# A nanobody against the medium chain of glyceraldehyde dehydrogenase

Our target was CutB, the medium chain of glyceraldehyde dehydrogenase from Sulfolobus acidocaldarius. The site consisted mostly of loops, mixing polar and hydrophobic surfaces.

The target sequence: MYPPEFSYVRAESLQEALKFLEGNDNTRPLAGGQSLIPMLKLRVLSPDYILDINRLNELNYVKTSLNGVSIGALTRYHDILSNDIVKSKVPLMHHATRTIGDMQVRNMGTIGGAISNADPASDMPVVLTALNATIILSSASGSRSVKALDFFKGPFTTDTNKGELVTQIEVPVLDGYKTVYKKVVRRAGDYALASVALAIKLKGNEIEDIKLAYGGVHDKPFRAMEVEKNVIGKKLNDDLVKDIASKVSSQINPPSDHRGSSWYRREVVKVLTMKAFKEVA

The starting nanobody: QVQLVESGGGVVQPGRSLRLSCAASGFTFSDYYMGWYRQAPGKQRELVAWIYPSGGSTYYADSVKGRFTISRDNSKNTMYLQMNSLKPEDTAVYYCARGDWSYPDYFDYWGQGTQVTVSS

Computed backbone of the complex, before any changes:
């Protein structure tokens, strides 16, 4: 396979980047360099332009907001992992970020790049789906908000329209929730065969609220909404957890590939579910 | 052995329709992500469409979006590409491919291809 042909352009401001995207079809933004390079080698992404937005420091931040945490799209995983606001207010995100690759991968990857790429095995889309975070899409003509549940459309597919760029993520703070993120990999540092993000609020041992999402086992991050609704008000115990694991396993549509079969991924989901609930109980 | 056999190609006038089929065998078809690629003479192979194992999620290249529809019938181990409003630039060999979304090229097996020619 021959290298793809494209023109490289670097934006020095957000407005410059958005104006370029408006005026130039078939342009792929570059955020956190390594996340886009494998896609270019596939020739399934044959862009005319690569728009480098890595210099947009105005998109590199973590701030508290009225009811949550605002994170700029160019914030690096390393900075998310070391950020005291994320650690204290969004521990689910902190824990998931700790599982991402080695330090060089964390230094190069950005939250905006990861969710814009929407790799089915990626960790951050699962976390944002569990939290139903708000994703801000900006264009030359304005901005709009999309919930994570509506943003991820399928493998490598998002609700991003022509001329739009992910610029900010708003993550809710879930006071009183216990959270856990777990994944199974074939080898340390590999992408997940399956992952689970759980946020649960208990009143005694009774489930007051629950958010349960899975990665690597559906066409997009799977939010187990039917299971969530059916367990509100129930006593958390081993029998309920086994039932949850069985029901989730039957509702996912994992593919087969060289890492694992569809059957194997269903079994992994059952085990991950049980381990996640054990950790929060 | 994995086998992917395309059919339904032919010569048609611009604006007409064709339906391609891909008969799959040698693997559990319903577990696999499937796609269509095409290659015009002297050009690089390009992705046309893909479809998730369940048939729920689909993807289309911008050049065919709104005109082409990918579908699958898992009970028949068959994938389809309905190609409407065909244009001369759709002329290519069309390949059925089995997906492996963790594989670097996202597809690990290919059919022999079927020729589609759109000319007046």
């Amino acid at each position: 396979m021959y290298p793809p042909e494209f023109s490289y352009v670097r934006a020095e401001s957000l407005q410059e980047a958005l104006k370029f995207l408006e005026g130039n079809d078939n342009t792929r933004p570059l955020a956190g360099g390594q996340s886009l390079i494998p896609m270019l080698k596939l020739r399934v992404l044959s862009p005319d332009y690569i728009l480098d937005i890595n210099r947009l420091n105005e998109l590199n931040y973590v701030k508290t907001s009225l009811n949550g945490v605002s994170i700029g799209a160019l914030t690096r995983y390393h900075d998310i992992l070391s950020n005291d606001i994320v650690k204290s207010k969004v521990p689910l995100m902190h824990h998931a970020t700790r599982t991402i690759g080695d330090m060089q991968v964390r230094n190069m990857g950005t939250i905006g790049g990861a969710i814009s790429n929407a790799d089915p095995a990626s960790d951050m889309p699962v976390v944002l789906t569990a939290l139903n975070a708000t994703i801000i899409l900006s264009s030359a003509s304005g901005s709009r908000s999309v919930k994570a549940l509506d943003f991820f459309k399928g493998p490598f597919t998002t609700d991003t329209n022509k001329g739009e760029l992910v610029t900010q993520i708003e993550v809710p703070v879930l006071d009183g929730y216990k959270t856990v993120y777990k994944k199974v990999v074939r080898r340390a540092g590999d992408y997940a065969l399956a992952s689970v993000a759980l946020a649960i609020k208990l009143k005694g041992n009774e489930i007051e609220d629950i958010k349960l999402a899975y990665g690597g086992v559906h066409d997009k991050p799977f939010r187990a909404m039917e299971v969530e609704k059916n367990v509100i008000g129930k006593k958390l115990n081993d029998d309920l957890v086994k039932d949850i694991a069985s029901k989730v396993s039957s509702q996912i549509n994992p593919p087969s590939d060289h890492r694992g079969s569809s059957w194997y991924r269903r079994e992994v989901v059952k085990v991950l579910t049980m381990k996640a609930f054990k950790e929060v109980a | 052995q994995v086998q992917l056999v395309e059919s339904g190609g032919g010569v048609v006038q611009p604006g007409r329709s064709l339906r391609l089929s891909c008969a799959a065998s040698g693997f559990t078809f319903s577990d696999y992500y499937m796609g269509w690629y095409r290659q015009a003479p002297g050009k690089q192979r390009e992705l046309v469409a893909w479809i998730y194992p369940s048939g729920g999620s689909t993807y289309y290249a911008d050049s065919v979006k709104g005109r082409f529809t990918i579908s699958r019938d898992n009970s028949k181990n068959t994938m389809y590409l309905q190609m409407n409003s065909l244009k001369p630039e759709d002329t290519a060999v069309y390949y059925c491919a089995r997906g492996d979304w963790s594989y670097p090229d996202y597809f690990d097996y290919w059919g022999q291809g079927t020729q589609v020619t759109v000319s007046s």

Numbering ran sequentially along each chain, without an antibody scheme. Every structure and binding effect was computed, not measured.

At the start, the binder's CDR1 hydrogen-bonded to target Ser256, while CDR2 lay against Pro155, Asp219 and Asn253. CDR3 stretched from the target's His258 loop to Phe156, Met39 and Leu42. Each variant was compared with its parent, the best design up to then.

## Across the three CDRs

The interface after S54D/Y103L was predicted to be far less stable. Binder Ser54 had grazed target Asn253, and binder Tyr103 had rested on His258. The variant could not be placed reliably, so its contacts offered no explanation.

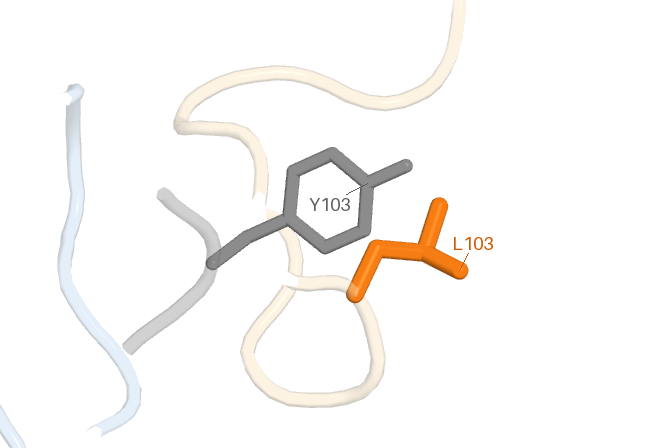
Y103L with the parent overlaid on the new pose, old side chain gray and new orange; target residues, otherwise blue, were too distant to draw. Here and below, any dashes link polar atoms that lie close in one sampled model; only those that persist from model to model count as bonds in the text.

The computed verdict on S57N/Y103L was worse binding. In CDR2, Asn57 kept serine's hydrogen bond to target Asp219, and in CDR3, Leu103 still met His258. Binder Tyr106 lost target Leu42, but neither mutation could be singled out.

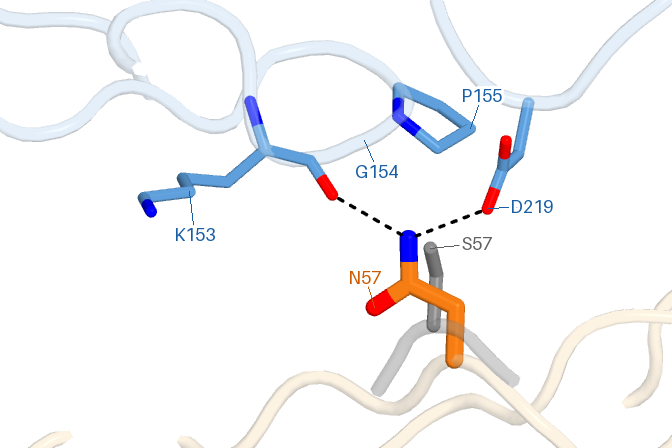
S57N beside target Lys153, Gly154, Pro155 and Asp219.

Of the parent and D31M/Y106W, the better predicted binder was the parent, by far. Binder Asp31 had hydrogen-bonded to target Ser256, and Tyr106 had lain against target Met39, Leu42 and Phe156. No trustworthy pose emerged to show which change mattered, and the starting design remained the parent.

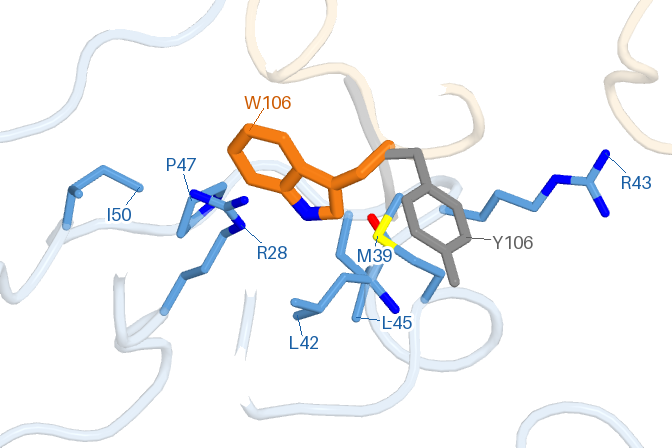
Y106W with the parent overlaid on the new pose, near target Met39, Leu42, Arg43 and Leu45.

## The middle of CDR3

Next came W101L/Y103L, whose predicted binding was slightly stronger than the parent's. The smaller Leu101 kept target Pro120 and exchanged Pro255 for Phe156, a reasonable partner for an aliphatic side chain. Leu103 stayed on target His258, while binder Tyr106 gained Val44. Both mutations were carried forward, their separate contributions unknown.

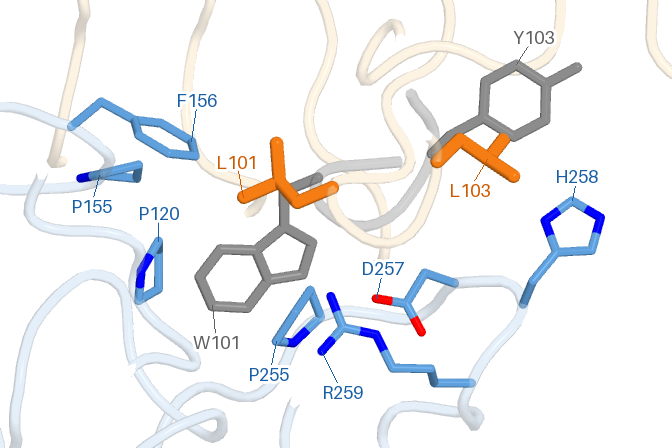
W101L/Y103L among target Pro120, Phe156, Pro255 and His258.

With Y33H/L101W in place, the binder was expected to roughly match its parent. In CDR1, His33 gave up tyrosine's contacts with target Pro155 and Pro255, while the restored Trp101 picked up Pro155 in a shifted pose. Losses and gains may have cancelled, and neither mutation was kept.

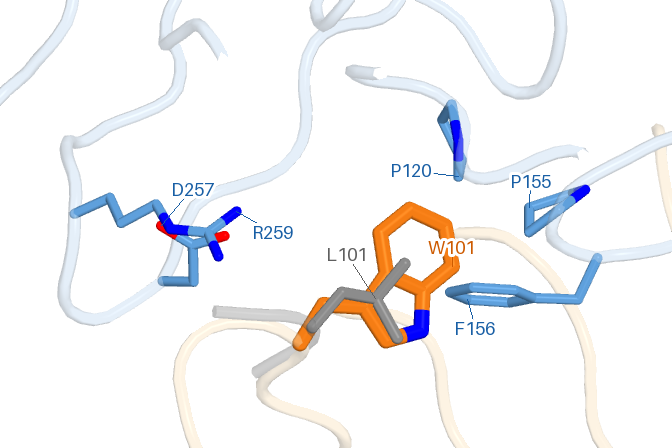
L101W near target Pro120, Pro155 and Phe156.

## CDR3 and the surface around target Val44

After S102T/Y106W, the modelled interface was about as stable as before. Thr102 kept target Arg259 and added Asp257, and Trp106 reached Lys41 and Leu45 but left Val44. Elsewhere, binder Asp105 gained a salt bridge to target Arg43, while binder Asp100 lost a hydrogen bond to His258. The parent stayed.

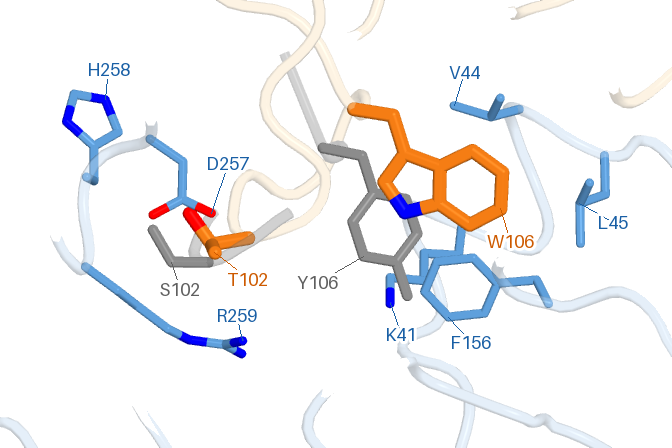
S102T/Y106W with target Lys41, Leu45, Phe156, Asp257 and Arg259.

For Y106W alone, the predicted verdict was improved binding. Tryptophan retained tyrosine's partners, target Val44 and Phe156, and added Lys41 and Leu45, so its larger ring probably covered more nonpolar surface. This variant became the parent. In hindsight, S102T had apparently offset the benefit, and the D31M/Y106W setback may have reflected Met31 or the earlier CDR3 sequence.

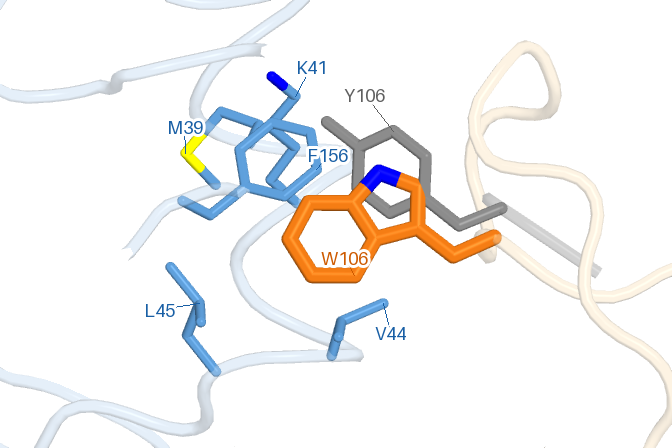
Y106W among target Lys41, Val44, Leu45 and Phe156.

Between this parent and G99S/L101W/W106Y, the prediction favored the parent. Binder position 99 made no lasting contact as either glycine or serine. The pose moved, Trp101 added target Leu40 and Pro155, and Tyr106 traded all of tryptophan's partners for Leu40 and a hydrogen bond to Arg43. Losing that packing plausibly contributed.

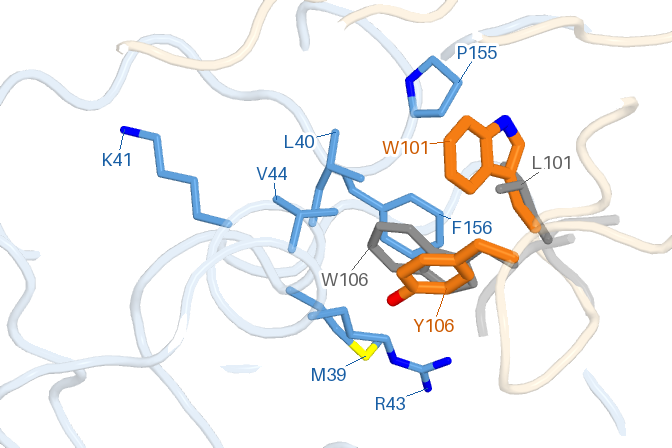
L101W/W106Y with target Leu40, Arg43, Pro155 and Phe156.

As for Y59W/W106Y, its computed binding was weaker than the parent's. In CDR2, Trp59 settled against target Leu40 and Thr157, where tyrosine had only skimmed the surface. Tyr106 hydrogen-bonded to the backbone of target Lys41 but lost Leu45. Again, new contacts seemed not to repay the loss of Trp106, although Trp59 may have had its own cost.

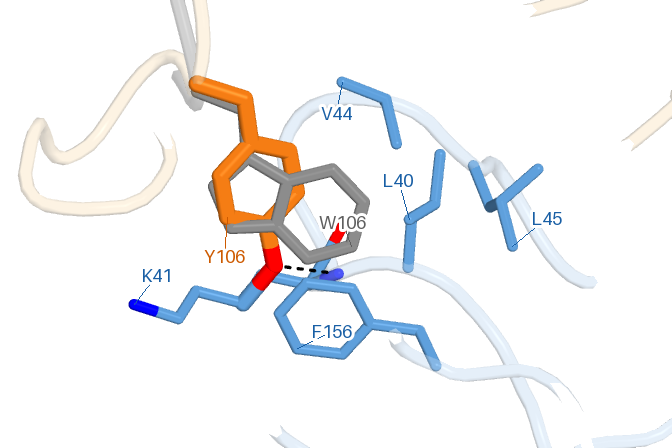
W106Y beside target Leu40, Lys41, Val44, Leu45 and Phe156.

Carrying D105S, the binder performed about like its parent in the prediction. Aspartate's salt bridge to target Arg43 gave way to a glancing contact with Val44. That charge pair apparently added little, as often happens when water competes for both partners. Asp105 was retained.

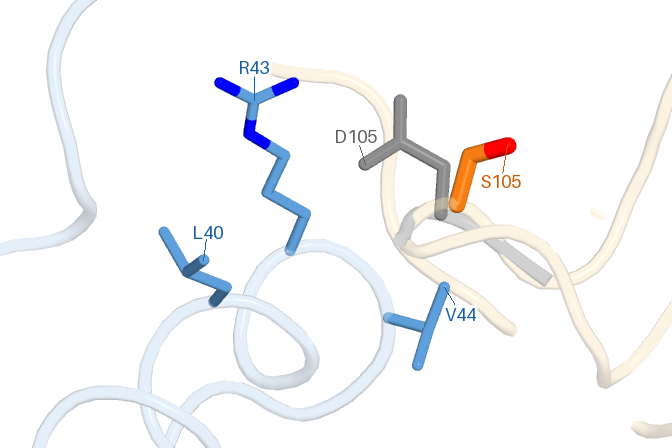
D105S near target Leu40, Arg43 and Val44.

## Along the target's Pro155 and His258 loops

The interface after D31E/S54R/L101F was predicted to be slightly more stable. Glu31 preserved aspartate's hydrogen bonds to target Ser256. The longer Arg54 pressed against target Asn253, which serine had hardly reached, despite approaching the like charge of Arg266. Phe101 added target Pro155 to Phe156, both good partners for an aromatic ring. All three entered the parent, with no way to divide the credit.

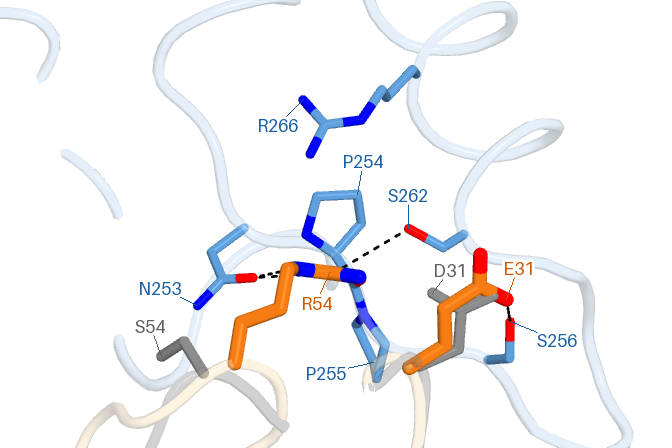
D31E/S54R with target Asn253, Ser256, Ser262 and Arg266.

The modelled verdict on Y33L/L103T/W106M was essentially steady binding. Leu33 lost target Pro155 and Pro255, Thr103 only brushed His258, and Met106 held Val44 and Phe156 without Leu45. Flexible, hydrophobic methionine may have partly stood in for tryptophan, but the variant was not adopted.

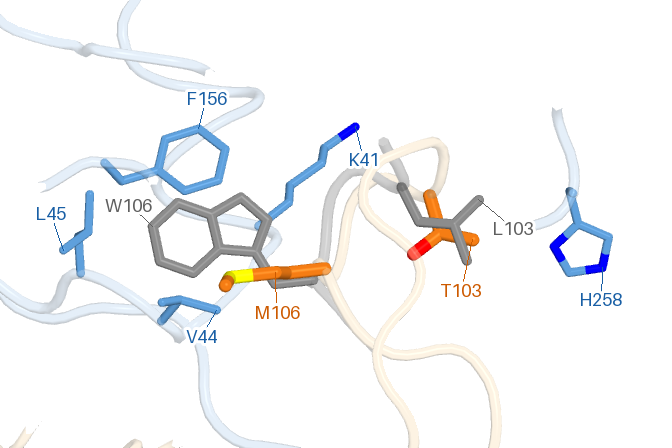
L103T/W106M near target Val44, Leu45, Phe156 and His258.

Of the parent and Y33F, the better predicted binder was narrowly the variant, which became the parent. Removing the hydroxyl ended this CDR1 residue's steady contacts with target Pro155 and Pro255, and binder Trp106 lost Leu45. These contact changes did not explain the gain.

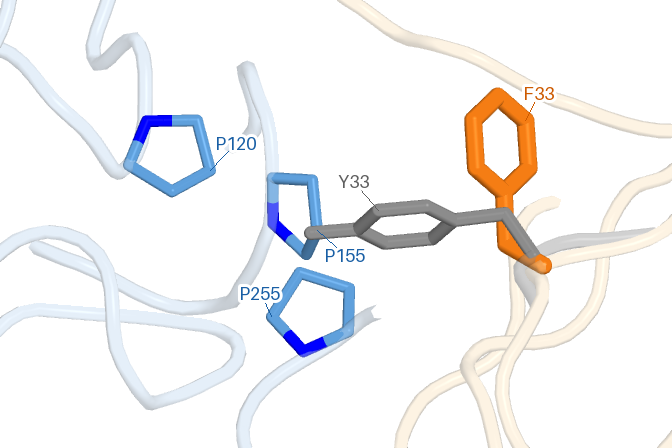
Y33F with target Pro120, Pro155 and Pro255.

For D100H, binding was predicted to be weaker than the parent's. Histidine removed a negative charge near target Asp257 and still hydrogen-bonded to the His258 side chain, but lost aspartate's bond to the His258 backbone. The pose shifted, and binder Phe101 left target Pro155 and Phe156. Aspartate's anchoring probably outweighed any repulsion.

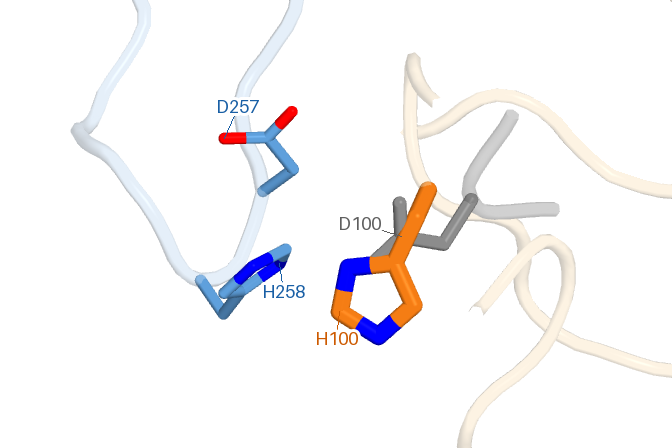
D100H beside target Asp257 and His258.

## The whole interface

The best design was the Y33F variant, carrying D31E/Y33F/S54R/W101F/Y103L/Y106W relative to the start. It was predicted to bind far better than the starting nanobody, with a confidently modelled interface.

Its sequence: QVQLVESGGGVVQPGRSLRLSCAASGFTFSEYFMGWYRQAPGKQRELVAWIYPRGGSTYYADSVKGRFTISRDNSKNTMYLQMNSLKPEDTAVYYCARGDFSLPDWFDYWGQGTQVTVSS

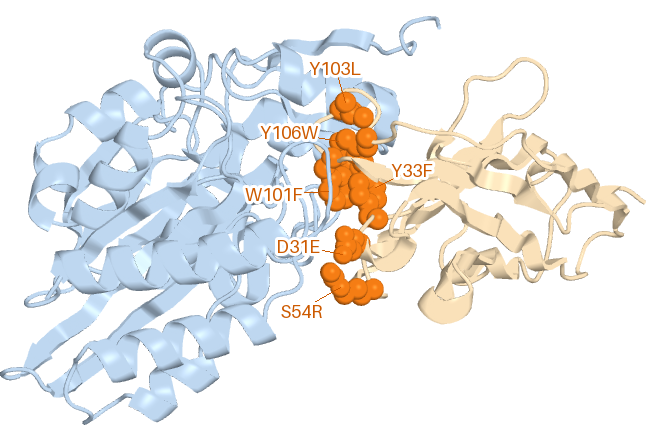
The final complex, target pale blue and binder pale orange, with side chains that differ from the start as orange spheres.

So what did this target want? The predictions favored hydrophobic CDR3 side chains around target Phe156. The clearest case was tryptophan at binder position 106, which also covered target Val44. Phenylalanine at 101, against target Pro155, was supported only in combination.

Polar contacts carried much of the rest. The favored design held target His258 with Asp100, Ser256 with an acidic residue at 31, Asp219 with Ser57, and Asn253 with the long Arg54. Binder Tyr52, never varied, hydrogen-bonded to the target backbone at His218, Asp219 and Asn253. Position 33 slightly preferred phenylalanine to tyrosine, and the charge at 105 looked dispensable.

The predictions argued against histidine at 100, a return to tyrosine at 106 and, more tentatively, threonine at 102. Met31 and Asp54 also deserved caution in the binder, although each was tested only alongside another mutation.